The target is an archaeal DUF3194 domain-containing protein.

Target sequence: MNEIEVEQEVIDFIKKHKRDYRVSTTCYGPVILPVDVKPPKDTDLRIKIGDNTLFVSIVQARYITKVTKSMLCGVDEVARKKCSIL

Starting minibinder sequence: HLSRKELIKKDQKEIKILLDEFKKKSKTMSKDEKDDYVEEIFMLMSIVYNLAKSDKKEMKKYEKKFKKVKKEVKKILAN

Predicted starting complex, target first:
Amino acid sequence: MNEIEVEQEVIDFIKKHKRDYRVSTTCYGPVILPVDVKPPKDTDLRIKIGDNTLFVSIVQARYITKVTKSMLCGVDEVARKKCSIL
Amino acid sequence: HLSRKELIKKDQKEIKILLDEFKKKSKTMSKDEKDDYVEEIFMLMSIVYNLAKSDKKEMKKYEKKFKKVKKEVKKILAN
């Protein structure tokens, strides 16, 4: 089952900013980033949100069942921790 | 029923297994296969991080181990 729930706050965020995002993997947890920062892979799951797409890696999909608002604030944390983004 | 420390130990073991397999097989892997291995190793590291983060002594121990894993991954990818 590759069905992943998306928390309403994440839905609202993507609709507000009107850009495509990807749930990326860091060694501190998943993080939602614009596709400009981490481009999607062909194997990514695609979740349509308004006119935009939220991409989720197939590896990530094995570990999470829900995309949550806690993933939204990872960009600053990733920069501070200097962890690779995948 | 595994304790928090037993879950950490289990996941650390899995990281080691994946890292060893990645090292052995990396020269025959596609870029996408390498990316998937690295992503899974990092996902397991994040699970250990979240289990350990409430205990400062455990957290220091696992940050040291995570630095070593990240260095090894970089080394494998450079080959």
């Amino acid at each position: 089952m590759n069905e992943i729930e998306v928390e309403q706050e994440v839905i609202d965020f993507i609709k507000k900013h009107k850009r495509d995002y990807r749930v990326s993997t860091t060694c501190y947890g998943p993080v939602i980033l614009p596709v400009d920062v981490k481009p999607p892979k062909d194997t990514d799951l695609r979740i349509k949100i308004g006119d935009n797409t939220l991409f989720v890696s197939i590896v990530q999909a094995r570990y999470i069942t829900k995309v949550t608002k806690s993933m939204l604030c990872g960009v600053d944390e990733v920069a501070r921790k200097k962890c690779s983004i995948l | 029923h595994l304790s928090r420390k037993e879950l950490i130990k289990k996941d650390q073991k899995e990281i080691k297994i994946l890292l060893d397999e990645f090292k052995k097989k990396s020269k025959t892997m596609s870029k996408d296969e390498k990316d998937d291995y690295v992503e899974e190793i990092f996902m397991l590291m994040s699970i250990v991080y979240n289990l350990a983060k409430s205990d400062k002594k455990e957290m220091k121990k696992y940050e040291k181990k995570f630095k070593k894993v990240k260095k090894e991954v970089k080394k494998i990818l450079a080959n």

Every structure and binding outcome here is predicted by computation, and none is measured.

## Trial 1: M43G and K70R

The binder's Met43, on helix 2, rests against target Thr25 and Tyr63, while its Lys70, on helix 3, has no steady partner. What do M43G and K70R do?

The pair is predicted to be harmful, and no reliable bound structure emerges. Glycine probably leaves a gap where methionine covered the target, though K70R may contribute. The starting design remains the reference, the best so far, on which the next trial builds.

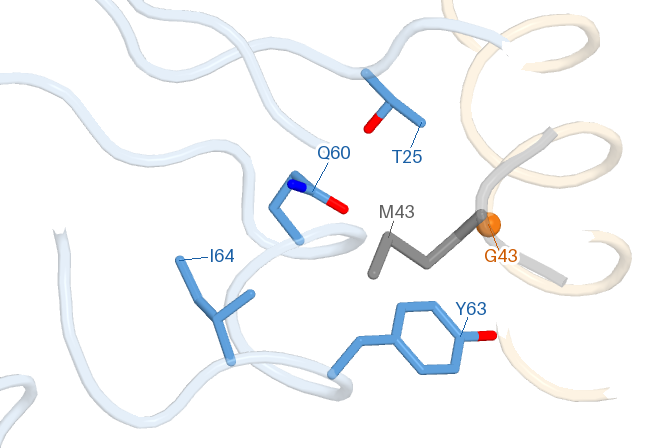
M43G is shown with the old side chain gray, the new residue orange, and target Thr25, Gln60, Tyr63 and Ile64 blue. Here and below, any dashes link polar atoms that lie close in one sampled model; the text counts only contacts that most of the models share.

## Trial 2: M43L and S46G

Along helix 2 from Met43, binder Ser46 touches target Cys27 and Tyr28 and shares a backbone hydrogen bond with Cys27. How do M43L and S46G fare?

The modelled interface improves, and this variant becomes the reference. Leu43 contacts target Val59, Gln60 and Tyr63, while Gly46 keeps only the backbone bond. Branched leucine may fit this patch better, and glycine may ease a close approach, but their effects cannot be separated.

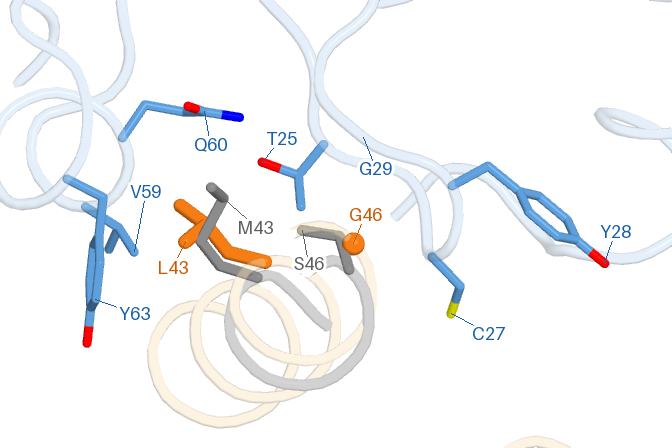
M43L and S46G appear with target Thr25, Cys27, Tyr28, Val59, Gln60 and Tyr63.

## Trial 3: E40K and K70E

On helix 2, binder Glu40 forms a salt bridge with target Arg62, hydrogen-bonds to Tyr63 and leans on Val59 and Tyr63. Binder Lys70 now grazes target Lys82, Cys83 and Ser84. What if E40K and K70E reverse both charges?

The variant is predicted to bind worse, and its placement is uncertain. Repulsion is plausible, since Lys40 would face the target's positive Arg62, and Glu70 may add its own cost.

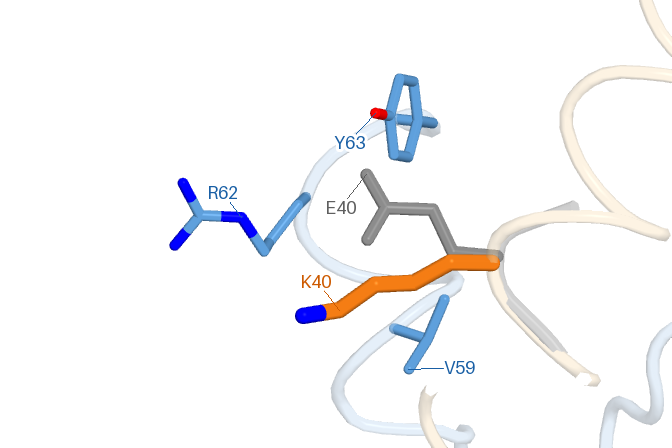
E40K is drawn beside target Val59, Arg62 and Tyr63.

## Trial 4: I47H and F66S

Binder Ile47, on helix 2, touches target Tyr63, and binder Phe66, on helix 3, touches target Cys27. What follows from I47H and F66S?

The modelled interaction gets weaker. Neither new residue holds a steady contact, and binder Glu40 and Leu44 lose their packing against target Val59 and Tyr63, respectively. Trading hydrophobic side chains for polar ones seems to loosen the surrounding interface too.

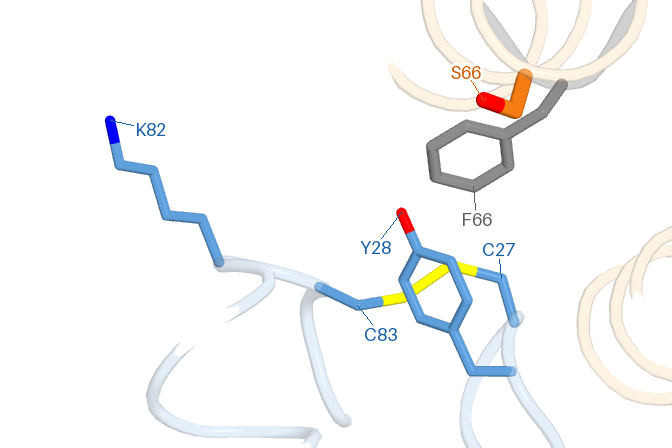
F66S is shown with target Cys27, Tyr28, Lys82 and Cys83.

## Trial 5: N50D and Y62F

The binder's Asn50 (helix 2) and Tyr62 (helix 3) hydrogen-bond to the target backbone at Tyr28 and Cys27, respectively. How does the design respond to N50D and Y62F?

These mutations are predicted to be harmful, leaving no dependable model of the complex. Both roughly preserve shape but remove a hydrogen-bond donor, which may leave target backbone carbonyls without partners.

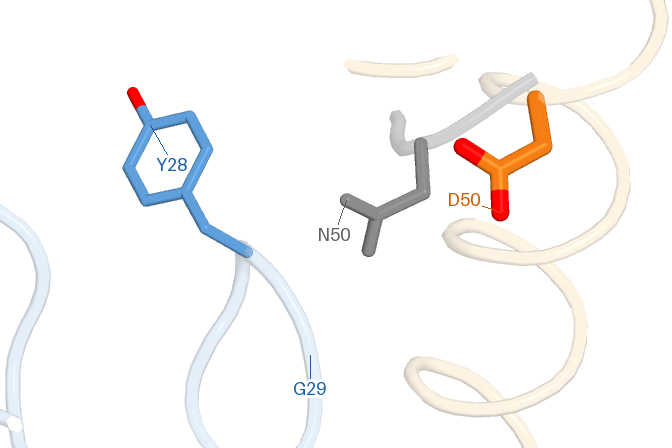
N50D appears beside target Tyr28 and Gly29.

## Trial 6: E40D and F42W

Binder Glu40 pairs with target Arg62, and Phe42, on the same binder helix, lies against target Leu86. What happens with E40D and F42W?

The variant is predicted to bind far worse and cannot be placed with confidence. Aspartate keeps the charge but may be too short to reach the target's Arg62 and Tyr63, while tryptophan may crowd Leu86.

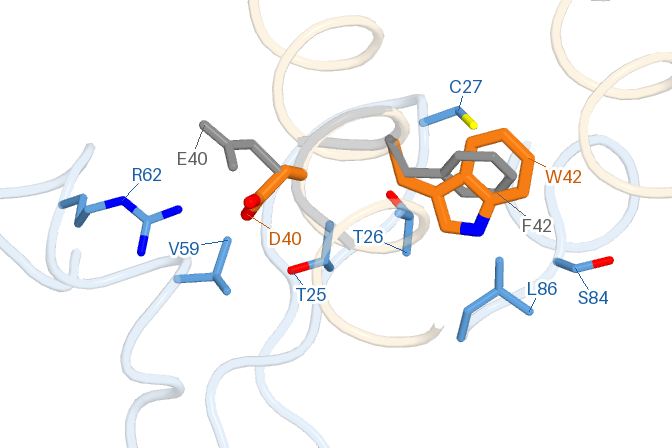
E40D and F42W are overlaid on the reference pose, with target residues including Val59, Arg62, Ser84 and Leu86.

## Trial 7: L43S and L44G

Binder Leu43 covers target Val59, Gln60 and Tyr63, and the binder's adjacent Leu44 also meets that tyrosine. What is the effect of L43S and L44G?

The modelled interface deteriorates sharply, with no trustworthy arrangement left. The likely cost is lost hydrophobic cover around target Tyr63, and glycine may also destabilize the helix.

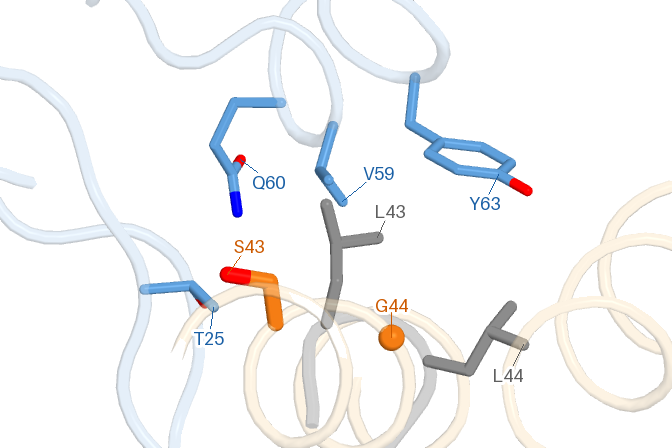
L43S and L44G are drawn with target Thr25, Val59, Gln60 and Tyr63.

## Trial 8: L43Y and I47M

Binder Leu43 and Ile47 both contact target Tyr63. How do L43Y and I47M compare with the reference?

Predicted binding is worse, and the new contacts cannot be read reliably. Tyrosine may be too bulky for the space leucine fills, although the more flexible Met47 could also be responsible.

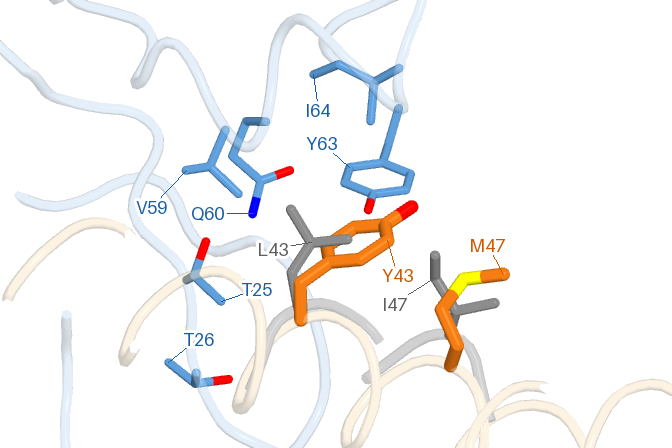
L43Y and I47M appear with target Thr25, Val59, Gln60, Tyr63 and Ile64.

## Trial 9: V38Y and E40V

On helix 2, binder Val38 sits against target Leu86, while binder Glu40 engages target Val59, Arg62 and Tyr63. What comes of V38Y and E40V?

The modelled interaction gets much weaker, and the binder's position is unresolved. Valine can form neither glutamate's salt bridge nor its hydrogen bond, which probably matters, and Tyr38 may fit poorly.

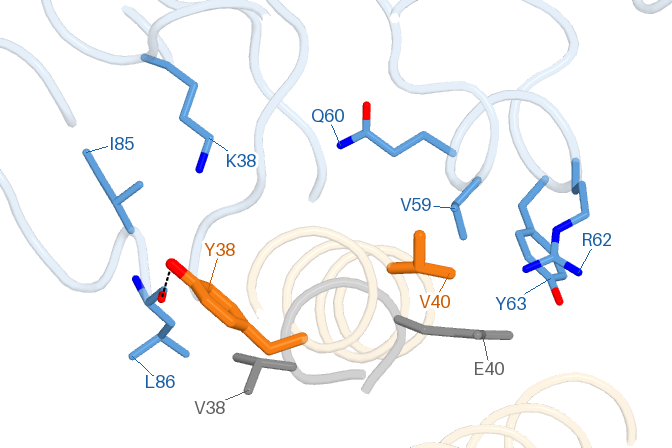
V38Y and E40V are shown with target Val59, Arg62, Tyr63, Ile85 and Leu86.

## Trial 10: F66S and K70R

Binder Phe66 rests on target Cys27, and binder Lys70 only brushes target Lys82 through Ser84. Where do F66S and K70R lead?

This pair is predicted to be harmful. Ser66 scarcely reaches target Cys27, although Arg70 settles against target Cys83 and binder Glu39 gains a salt bridge to target Arg22. As in trial 4, lost hydrophobic bulk at position 66 is a suspect, but neither trial isolates it.

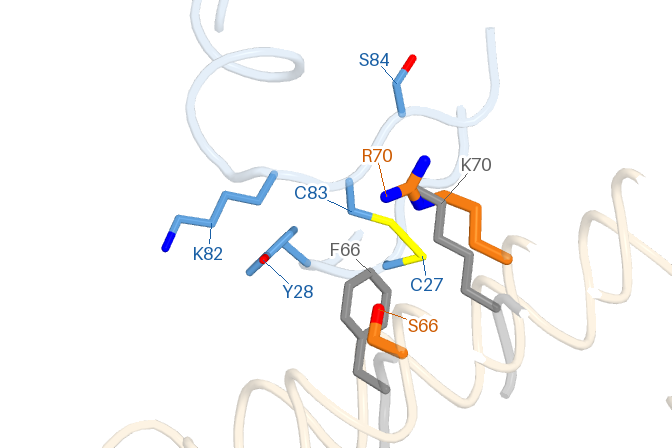
F66S and K70R are drawn with target Cys27, Tyr28, Lys82, Cys83 and Ser84.

## Trial 11: E40D and M45R

Binder Glu40 reaches target Arg62 and Tyr63, and binder Met45, on helix 2, touches target Cys27. What do E40D and M45R bring?

The design is predicted to bind far worse, with no convincing bound geometry. The similar result in trial 6 hints that side-chain length matters at position 40, though a charged arginine beside target Cys27 could also be costly.

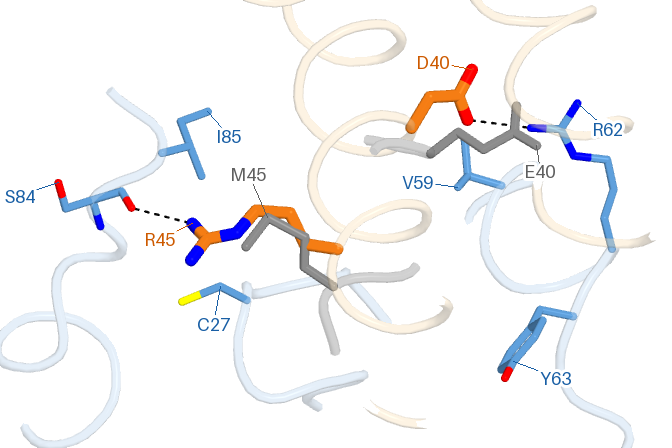
E40D and M45R appear with target Cys27, Val59, Arg62, Tyr63 and Ser84.

## Trial 12: E39W and Y62A

Binder Glu39, on helix 2, hydrogen-bonds to target Thr25 and Ser57, forms a salt bridge with Lys41 and touches Thr25 and Val59. Binder Tyr62 bonds to the backbone of target Cys27. How do E39W and Y62A fare?

They are predicted to be very harmful, and the complex is poorly defined. Tryptophan probably cannot satisfy the polar site that holds the carboxylate, and alanine has no hydroxyl to offer the target backbone.

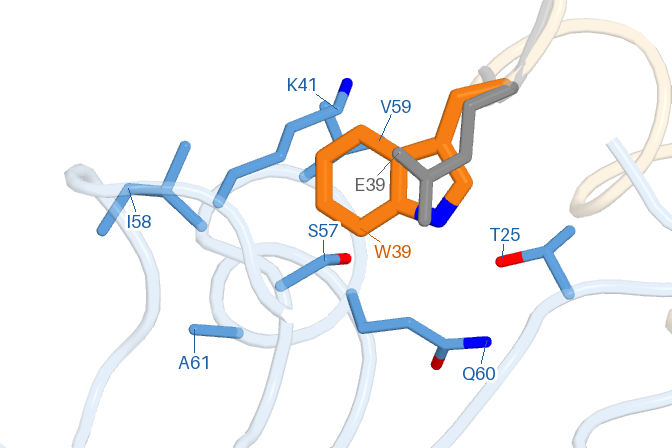
E39W is overlaid on the reference pose, with target Thr25, Lys41, Ser57 and Val59.

## Trial 13: M45L and G46R

Binder Met45 lies against target Cys27, to which binder Gly46 bonds backbone to backbone. What results from M45L and G46R?

The modelled interface deteriorates greatly, and no placement is reliable. A bond between backbones requires close approach, so arginine probably lacks room, though M45L may share the blame.

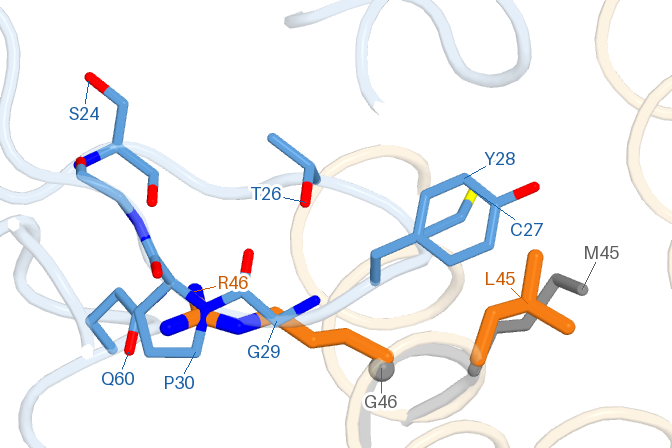
M45L and G46R are overlaid on the reference pose, with target Thr26, Cys27, Tyr28 and Gly29.

## Trial 14: E40Y and G46S

Binder Glu40 pairs with target Arg62, and binder Gly46 bonds to target Cys27. What if E40Y accompanies G46S, which restores the starting serine?

The modelled interaction weakens, and the contacts become uncertain. Tyrosine lacks the negative charge that suits target Arg62, a plausible cause, so this trial cannot establish whether glycine itself beats serine.

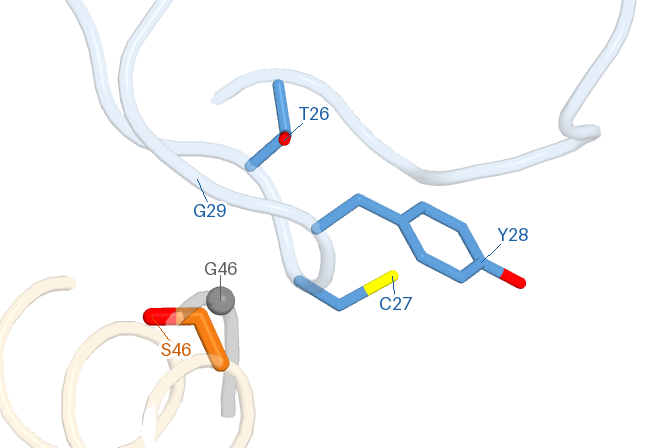
G46S is shown beside target Thr26, Cys27, Tyr28 and Gly29.

## Trial 15: L44H and K68E

Binder Leu44 touches target Tyr63, whereas binder Lys68, on helix 3, makes no lasting contact. What do L44H and K68E do?

The pair is predicted to be helpful, and both mutations enter the reference. His44 packs against target Tyr63 and hydrogen-bonds to it, while Glu68 has no steady partner. Binder Asp36 loses its salt bridge to target Lys41, and binder Ile47 its contact with target Tyr63. Histidine's polar ring may outweigh those losses, though an indirect effect of K68E is possible.

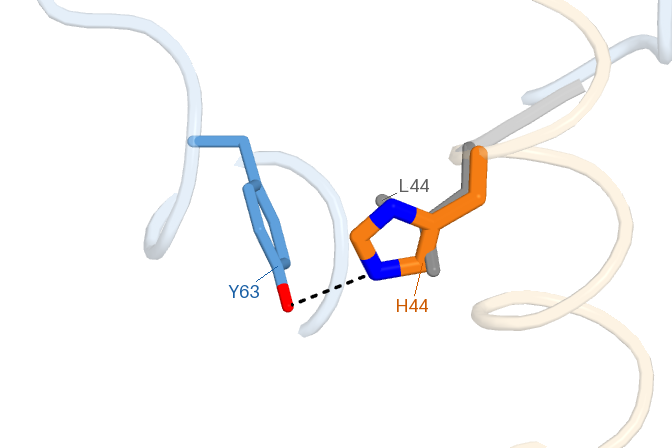
L44H is drawn with target Tyr63.

## Trial 16: D36E and F66L

In this reference, binder Asp36, on helix 2, contacts target Val59, and binder Phe66 only skims target Cys27. How do D36E and F66L turn out?

The variant is predicted to bind better and becomes the reference. Glu36 still touches target Val59, and Leu66 nestles against target Cys27. Binder Tyr62 bonds to the backbone of that cysteine and leans on target Tyr28, while binder Phe42 loses contact with target Cys83 and binder Asn50 loses its bond to target Tyr28. Leucine may let helix 3 seat better, and the contacts reveal no clear role for D36E.

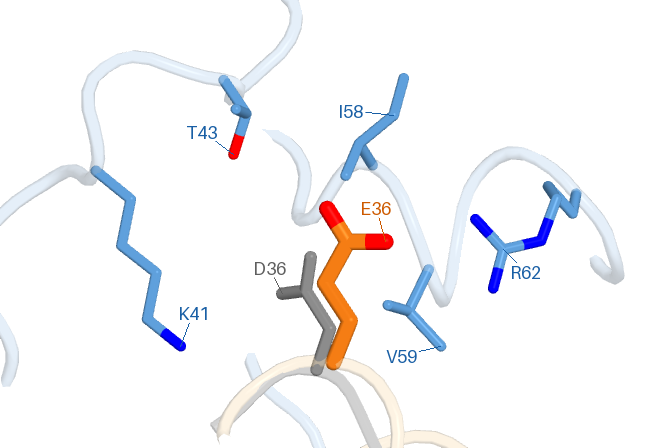
D36E appears with target Lys41, Thr43, Ile58, Val59 and Arg62.

## What the target wants

The best design comes from trial 16 and carries D36E, M43L, L44H, S46G, F66L and K68E. It is predicted to bind far better than the start, with a confidently modelled interface.

Final sequence: HLSRKELIKKDQKEIKILLDEFKKKSKTMSKDEKDEYVEEIFLHMGIVYNLAKSDKKEMKKYEKKLKEVKKEVKKILAN

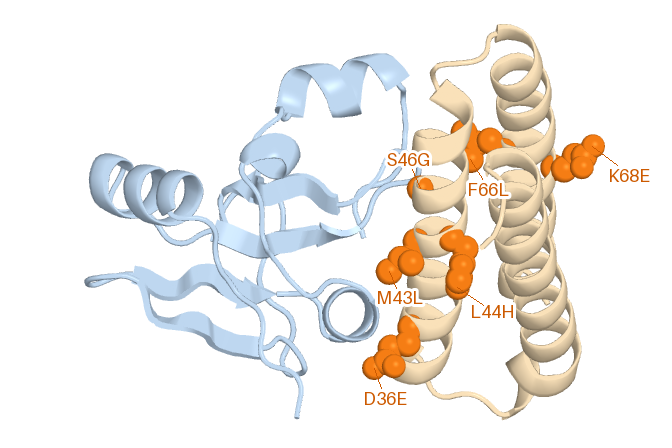
The final complex shows the target in pale blue, the binder in pale orange and side chains that differ from the start as orange spheres.

Because mutations come in pairs, preferences at single positions are inferences. On binder helix 2, the predictions favor glutamate at 39 for target Thr25, Lys41 and Ser57, and glutamate at 40 for target Arg62 and Tyr63. They favor leucine at 43 and histidine at 44 around target Tyr63, and a small residue at 46. Binder Val38 and Phe42 supply hydrophobic cover for target Leu86, binder Glu36 meets target Val59, and binder Tyr49 touches target Tyr28 and hydrogen-bonds to Lys81.

On helix 3, they favor tyrosine at 62 to bond with the backbone of target Cys27, and leucine at 66 to pack against that residue. Binder Lys70 adds a bond to the backbone of target Lys82.

The predictions argue against shortening, neutralizing or reversing the charge of binder Glu40, putting bulky residues at 39, 43 or 46, shrinking 43, 44 or 66 to glycine or serine, and removing the hydroxyl at 62.